# Editing a helical minibinder against a MaoC-like domain-containing protein

The surface covered by the binder, on a bacterial MaoC-like domain-containing protein, was a patchwork of strand, helix and loop, with a few nonpolar side chains set among many charged ones.

Target sequence: MLIREMKLGDSASVTKTVTETDVYLFAGITGDLNPAHTNEVSASQTQFGGRIAHGILGAGFISAVLGMKLPGPGTIYLGQELKFTKPVYIGDTVTATCTVRELFPEKNIVKLDTVCTNQHGDVVIKGVATAMPPKEA

Starting minibinder, 80 residues: SEEEEEEAALEAEMAALRAQARIVNDLQMRTFERKEAIGGRDPRAAAILQMIMQRYQDIKDRIHARIDEVDEALDEIRFQ

This is the structural model for those sequences.
């Protein structure tokens, strides 16, 4: 999607259930083996009451929206501001929604409001993405 | 309740700010398209259009600064 085709308020989303496999693969890829993500006995003793996904794993679904849907293939992901507002538990279904908030046509840059919600409608992640849409040929 | 009334007022202001942002962004995009259509053929007209785009950007910056303030106030109500 080219920047001239975008309007403020355009949005797209991705939904995925976060599995134990997802969390353990992410822990292996990143080296973040914190017991909060990997050890149910230890995690059950915390304020969370069980294992939680890495916050940044959940934010990865924002990248999927940007890269696959809005602006879509050919997009360069430039930056991301994030707040982690509630935990994501193994088994939670997360929906990442990106909404165009500002367009910079001369720079070929878009800023998007980015929100992740769980299956209960709770906001678990909130922030702003900066991306470069694909260029005209 | 006072908190519910405050949240509603902030949401109404947010909606108005986003509507203003849409209008200014559309004006800036149209100005950009005019500048691109000129290309290098009329440097003075291109310079004027660039100045107009910058004035729209200044307006957008003020709108988004207020949006950020309103959003932070809403977060304080919602995320205790």
């Amino acid at each position: 999607m080219l920047i001239r085709e975008m309007k403020l308020g355009d949005s797209a989303s991705v939904t995925k259930t976060v599995t134990e496999t997802d969390v353990y693969l992410f822990a292996g890829i990143t080296g973040d083996l914190n017991p909060a993500h990997t050890n149910e006995v230890s995690a059950s003793q915390t304020q969370f009451g069980g294992r939680i996904a890495h916050g940044i794993l959940g934010a990865g679904f924002i990248s999927a929206v940007l890269g696959m849907k809005l602006p879509g293939p050919g997009t360069i992901y430039l930056g991301q501001e994030l707040k982690f507002t509630k935990p994501v538990y193994i088994g939670d279904t997360v929906t990442a929604t990106c909404t165009v908030r500002e367009l910079f046509p001369e720079k070929n840059i878009v800023k998007l409001d980015t929100v992740c919600t769980n299956q209960h409608g709770d906001v678990v992640i909130k922030g702003v993405a900066t991306a470069m849409p694909p260029k005209e040929a | 309740s006072e908190e519910e009334e405050e949240e509603a007022a902030l949401e109404a202001e947010m909606a108005a700010l986003r509507a203003q942002a849409r209008i200014v962004n559309d004006l800036q995009m149209r100005t950009f398209e005019r500048k691109e259509a000129i290309g290098g053929r009329d440097p003075r007209a291109a310079a004027i259009l660039q100045m107009i785009m910058q004035r729209y950007q200044d307006i957008k910056d003020r709108i988004h600064a207020r949006i950020d303030e309103v959003d932070e106030a809403l977060d304080e109500i919602r995320f205790q």

The binder's first helix lay against target Leu8, Leu103 and Pro105. Its second ran from target Glu106 past Glu102 to a basic patch formed by Arg101, Lys83 and Lys126. All structures and outcomes described here were computed predictions for this interface, and none was measured. Each round edited the best design so far, called the reference.

## Round 1: Glu33Lys

The binder bearing Glu33Lys was predicted to stick to the target better than the starting design. Glu33, in the first helix, had no lasting contact, whereas lysine lay against target Arg4 and hydrogen-bonded to its backbone. Binder Glu36 also gained a salt bridge to Arg4, and Gln28 met target Pro105, although Gln57 and Lys60 lost interactions with target Glu102. The new hold on Arg4 apparently outweighed those losses, and the edit was kept.

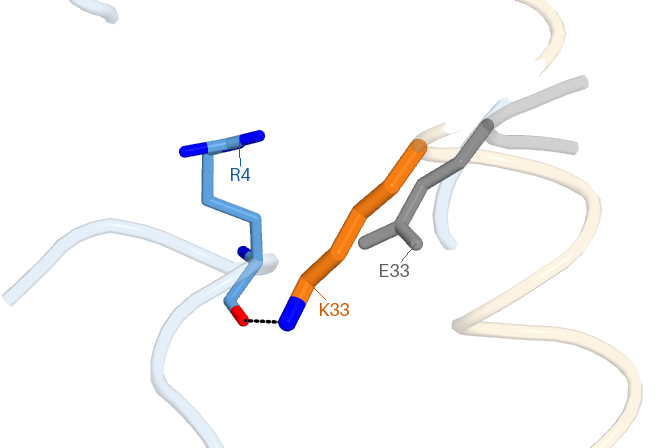
Glu33Lys beside target Arg4, with the old side chain gray, the new one orange and the target residue blue. The close-ups each come from a single predicted structure, whose polar contacts are dashed; some don't hold up in repeat predictions, and the text doesn't count them.

## Round 2: Asn25Ser

Asn25Ser probably left the binder gripping more tightly, according to the prediction. Both side chains rested on target Leu8 from the first helix, and binder Gln28 lost its packing on target Pro105. The smaller serine may have fitted more easily, but the contacts did not explain the gain. Ser25 was carried forward.

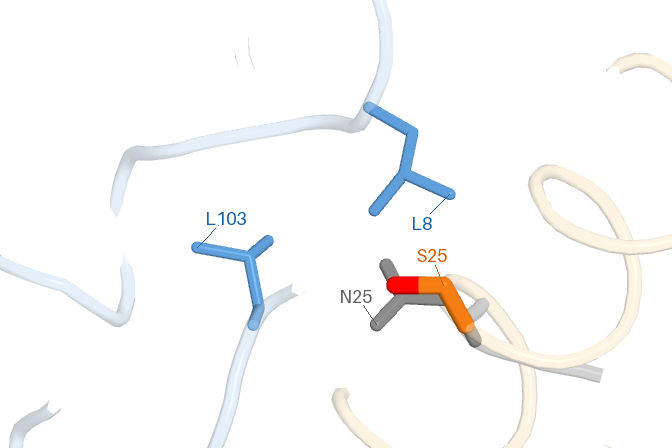
Asn25Ser with target Leu8 and Leu103.

## Round 3: Glu36Asp/Phe79Asn

With Glu36Asp/Phe79Asn, the modelled binder held the target far less firmly. In the reference, Glu36 paired with target Arg4, while Phe79, at the end of the second helix, covered target Thr85 and Val123. The variant could not be placed reliably. Either the shorter acid or the missing aromatic ring could have been responsible, and both edits were dropped.

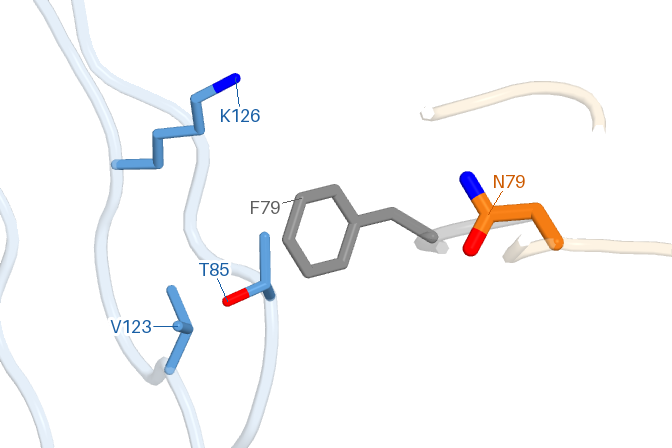
Phe79Asn with target Thr85, Val123 and Lys126, the variant overlaid on the reference pose.

## Round 4: Ser25Asp

By the model's reckoning, the Ser25Asp variant was a far weaker binder than the reference. Serine had sat against target Leu8, but with aspartate no dependable binding arrangement emerged. A carboxylate is costly to strip of water, which plausibly made it a poor neighbor for leucine. Serine stayed.

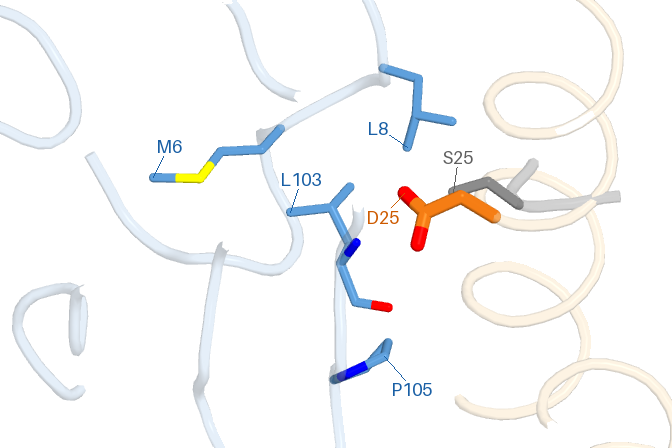
Ser25Asp overlaid on the reference pose, with target Met6, Leu8, Leu103 and Pro105.

## Round 5: Asp71Leu

When Asp71Leu was assessed, the binder fell far short of the reference in predicted binding. Asp71, in the second helix, had formed a salt bridge with target Lys126, and the variant's position on the target was uncertain. Leucine presumably failed to complement the basic patch, and it was discarded.

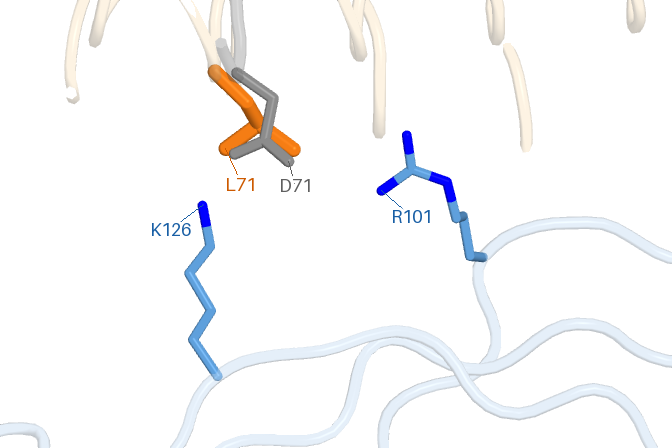
Asp71Leu overlaid on the reference pose, with target Arg101 and Lys126.

## Round 6: Arg18Glu

Placed in the reference, Arg18Glu seemed highly unfavorable to computed binding. Arg18, in the first helix, had paired with target Asp113 despite lying near target Arg101. The variant found no convincing placement, probably because the charge reversal turned attraction to Asp113 into repulsion. Arginine was retained.

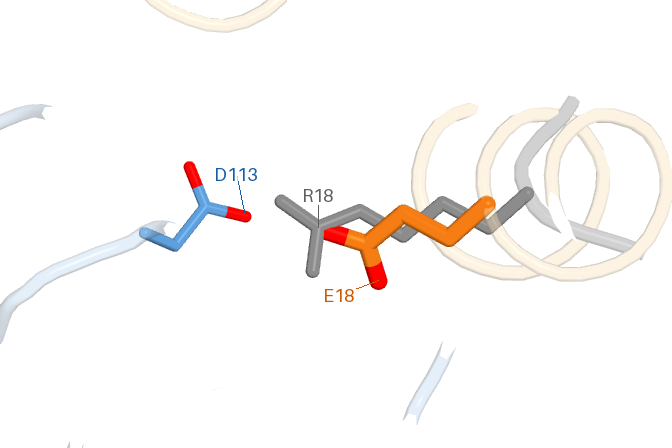
Arg18Glu overlaid on the reference pose, with target Asp113.

## Round 7: Phe32Tyr/His64Met

The binder bearing Phe32Tyr/His64Met was predicted to stick less well than the reference. In the first helix, tyrosine preserved phenylalanine's contacts with target Pro105 and Glu106. In the second, methionine kept histidine's contact with target Arg101 but lost Glu102, which binder Lys60 now touched. This round could not separate the two edits, and neither was kept.

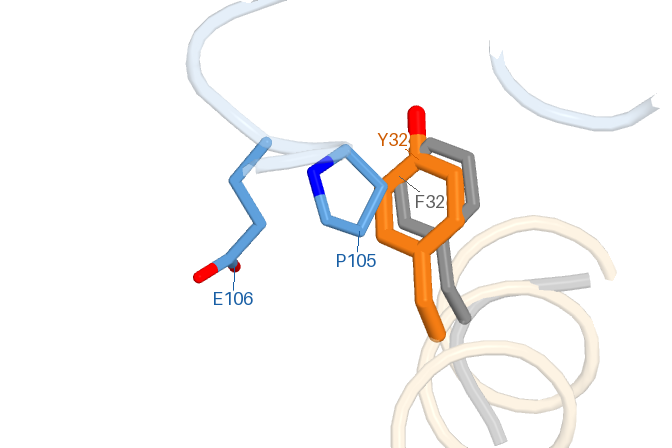
Phe32Tyr with target Pro105 and Glu106.

## Round 8: Gln50Phe

Gln50Phe probably left the modelled binder attached about as tightly as before. This second-helix position exchanged a hydrogen bond to target Glu106 for packing against the same residue. The trade appeared even, and Gln50 remained.

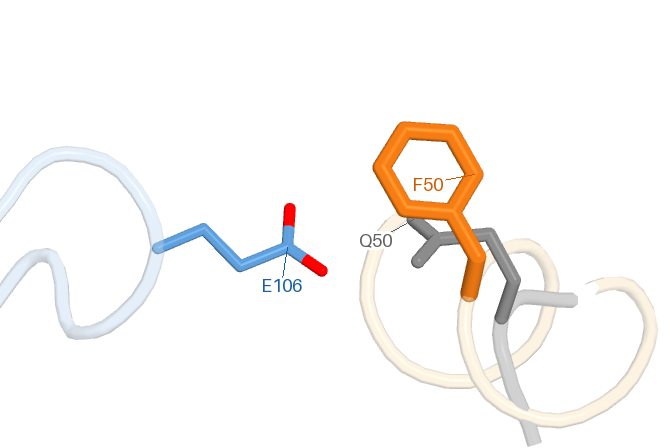
Gln50Phe with target Glu106.

## Round 9: Thr31Val/Asp58Ala

With Thr31Val/Asp58Ala, the binder was expected to hold the target more firmly. Neither position, one in each helix, made steady target contact before or after. Farther along, binder Asp71 gained a salt bridge to target Arg101 while approaching the like-charged target Asp113. The benefit may have been indirect, since alanine suits helices better than aspartate does, but neither edit could be credited alone. Both entered the reference.

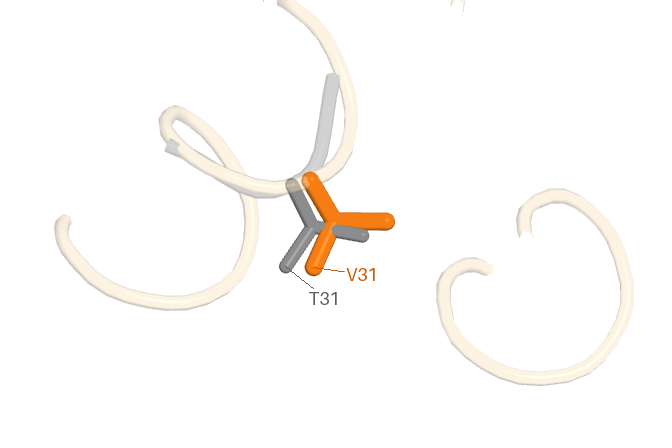
Thr31Val, with no target residue near enough to draw.

## Round 10: His64Met

By the model's reckoning, His64Met alone made a weaker binder. Histidine in this reference leaned on target Glu102, while methionine touched both Glu102 and Arg101. Since methionine accompanied a decline with or without the Glu102 contact, lost packing was an unlikely cause. The polar ring may simply have suited these charged neighbors better, and it was retained.

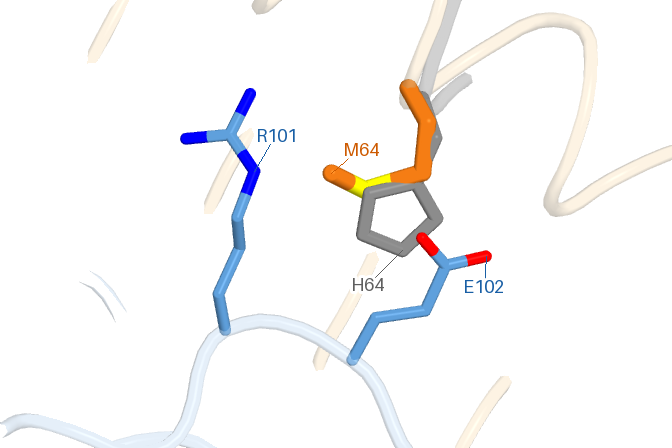
His64Met with target Arg101 and Glu102.

## Round 11: Gln57Trp

On assessment, Gln57Trp greatly underperformed the reference in predicted binding. Gln57, in the second helix, had only grazed target Glu102 and Phe104. Tryptophan instead pressed against target Glu106 and hydrogen-bonded to it. These contacts did not explain the decline, although the bulky ring may have been hard to accommodate. The edit was rejected.

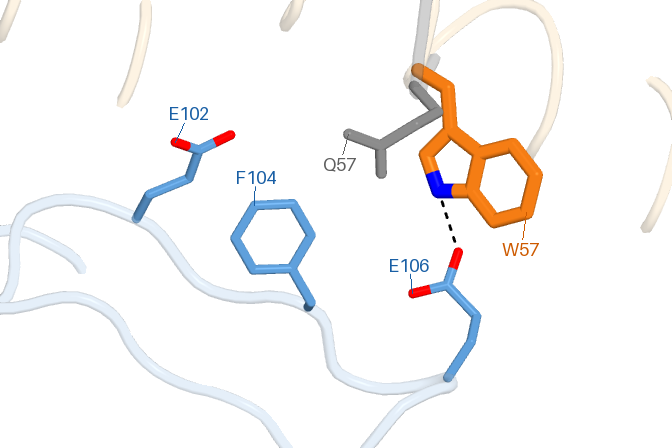
Gln57Trp with target Glu102, Phe104 and Glu106.

## Round 12: Gln28Asn

Gln28Asn appeared unfavorable to modelled binding. Glutamine, in the first helix, had brushed target Leu103 and Pro105, but the shorter asparagine brushed only Pro105. The second helix gained packing on target Arg101, Glu102 and Phe104, yet binder Asp71 lost its salt bridge to Arg101. A small shift of the whole binder may have been to blame, and Gln28 stayed.

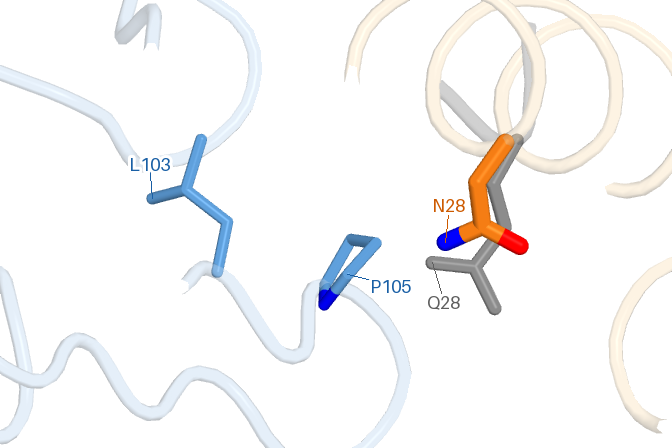
Gln28Asn with target Leu103 and Pro105.

## Round 13: Ile52Arg

The binder bearing Ile52Arg was predicted to stick better than the reference. Neither side chain at this second-helix position engaged the target steadily, so the contacts offered no explanation. If the site faced solvent, arginine may have suited it better than nonpolar isoleucine. The edit was adopted.

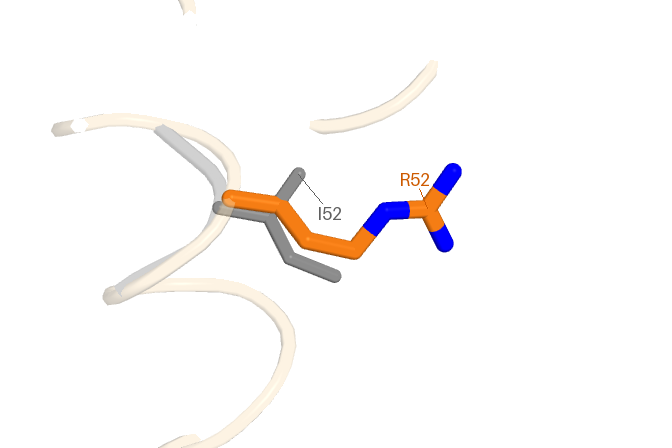
Ile52Arg, with no target residue close enough to show.

## Round 14: Phe32Tyr

Phe32Tyr alone probably left computed binding about as tight as before. Both rings lay on target Pro105 and Glu106, so the added hydroxyl seemed to matter little. Together with round 10, this pointed to His64Met as the liability in round 7. The reference kept Phe32.

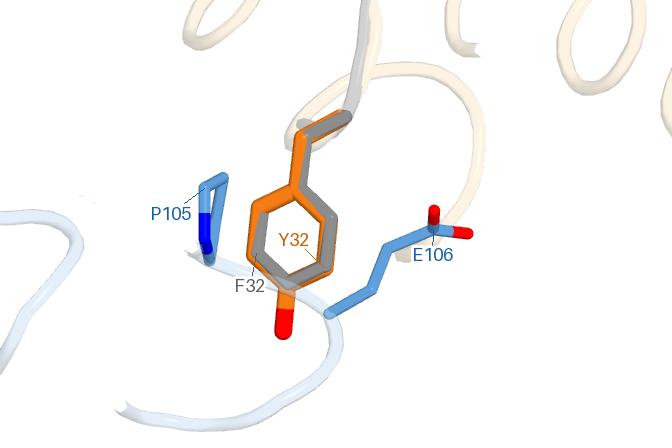
Phe32Tyr as a single edit, with target Pro105 and Glu106.

## Round 15: Asp71Arg

With Asp71Arg, the modelled binder held the target far less firmly. Aspartate had bridged target Arg101 and Lys126, whereas arginine brought a like charge close to Arg101. Salt bridges from binder Arg18 to target Asp113 and from binder Asp68 to target Arg101 also vanished. Leucine and arginine had now both fared badly, suggesting a need for negative charge here. Asp71 remained.

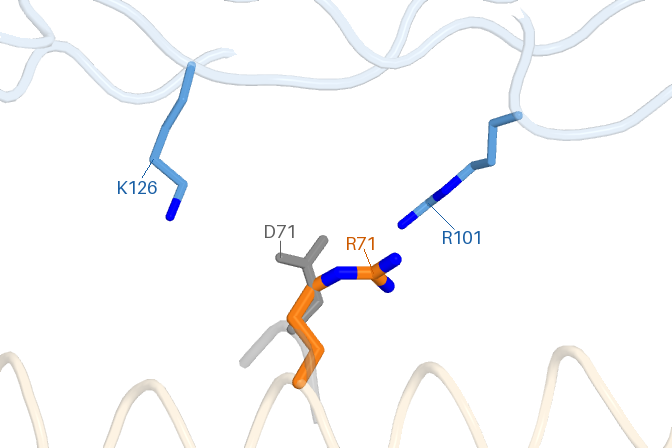
Asp71Arg with target Arg101 and Lys126.

## Round 16: Phe79Arg

The model rated the Phe79Arg variant a far weaker binder. Phenylalanine had covered target Thr85, Val123 and Lys126, but arginine made no persistent contact. Binder Arg18 and Asp71 also lost their salt bridges to target Asp113 and Arg101, respectively. The ring probably anchored this end of the binder, a reading consistent with round 3, and it was retained.

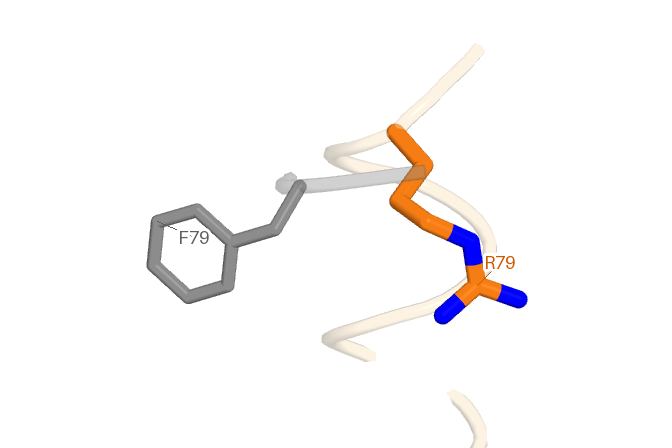
Phe79Arg, with the earlier binder overlaid on the new pose and no target residue near enough to draw.

## Round 17: Ile67Met

When Ile67Met was assessed, predicted binding roughly matched the reference. Isoleucine, in the second helix, had skimmed target Arg101, whereas methionine packed against it, as binder His64 now did too. The added contact brought no clear benefit, and the edit was not kept.

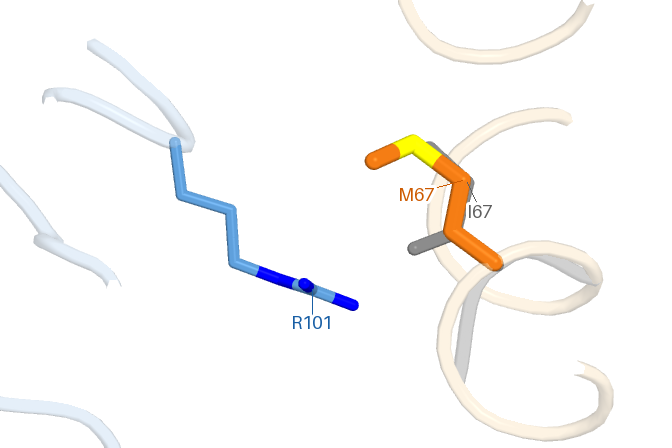
Ile67Met with target Arg101.

## The design bearing Asn25Ser/Thr31Val/Glu33Lys/Ile52Arg/Asp58Ala

The best design was the reference established in round 13. It was predicted to bind far better than the starting design, and its interface was modelled with confidence.

Final sequence: SEEEEEEAALEAEMAALRAQARIVSDLQMRVFKRKEAIGGRDPRAAAILQMRMQRYQAIKDRIHARIDEVDEALDEIRFQ

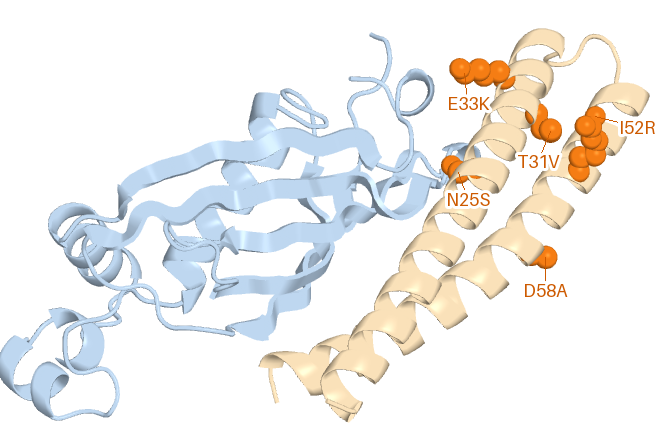
The final complex, with the target pale blue, the binder pale orange and the side chains that differ from the start as orange spheres.

## What this target wants from a binder

On the binder's first helix, the predictions favored positive Arg18 opposite target Asp113, small neutral Ser25 against target Leu8, and Lys33 reaching the backbone of target Arg4. Either phenylalanine or tyrosine served at position 32, while glutamine was preferred to asparagine at 28. On the second helix, they favored polar His64 beside target Glu102, acidic Asp71 facing target Arg101 and Lys126, and aromatic Phe79 over target Thr85 and Val123. Away from the interface, they favored Arg52 and the pair Val31 and Ala58.

The predictions argued against an acid at binder position 18 or 25, tryptophan at 57, methionine at 64, and loss of either the charge at 71 or the ring at 79. Additional contacts alone were a poor guide to better predicted binding.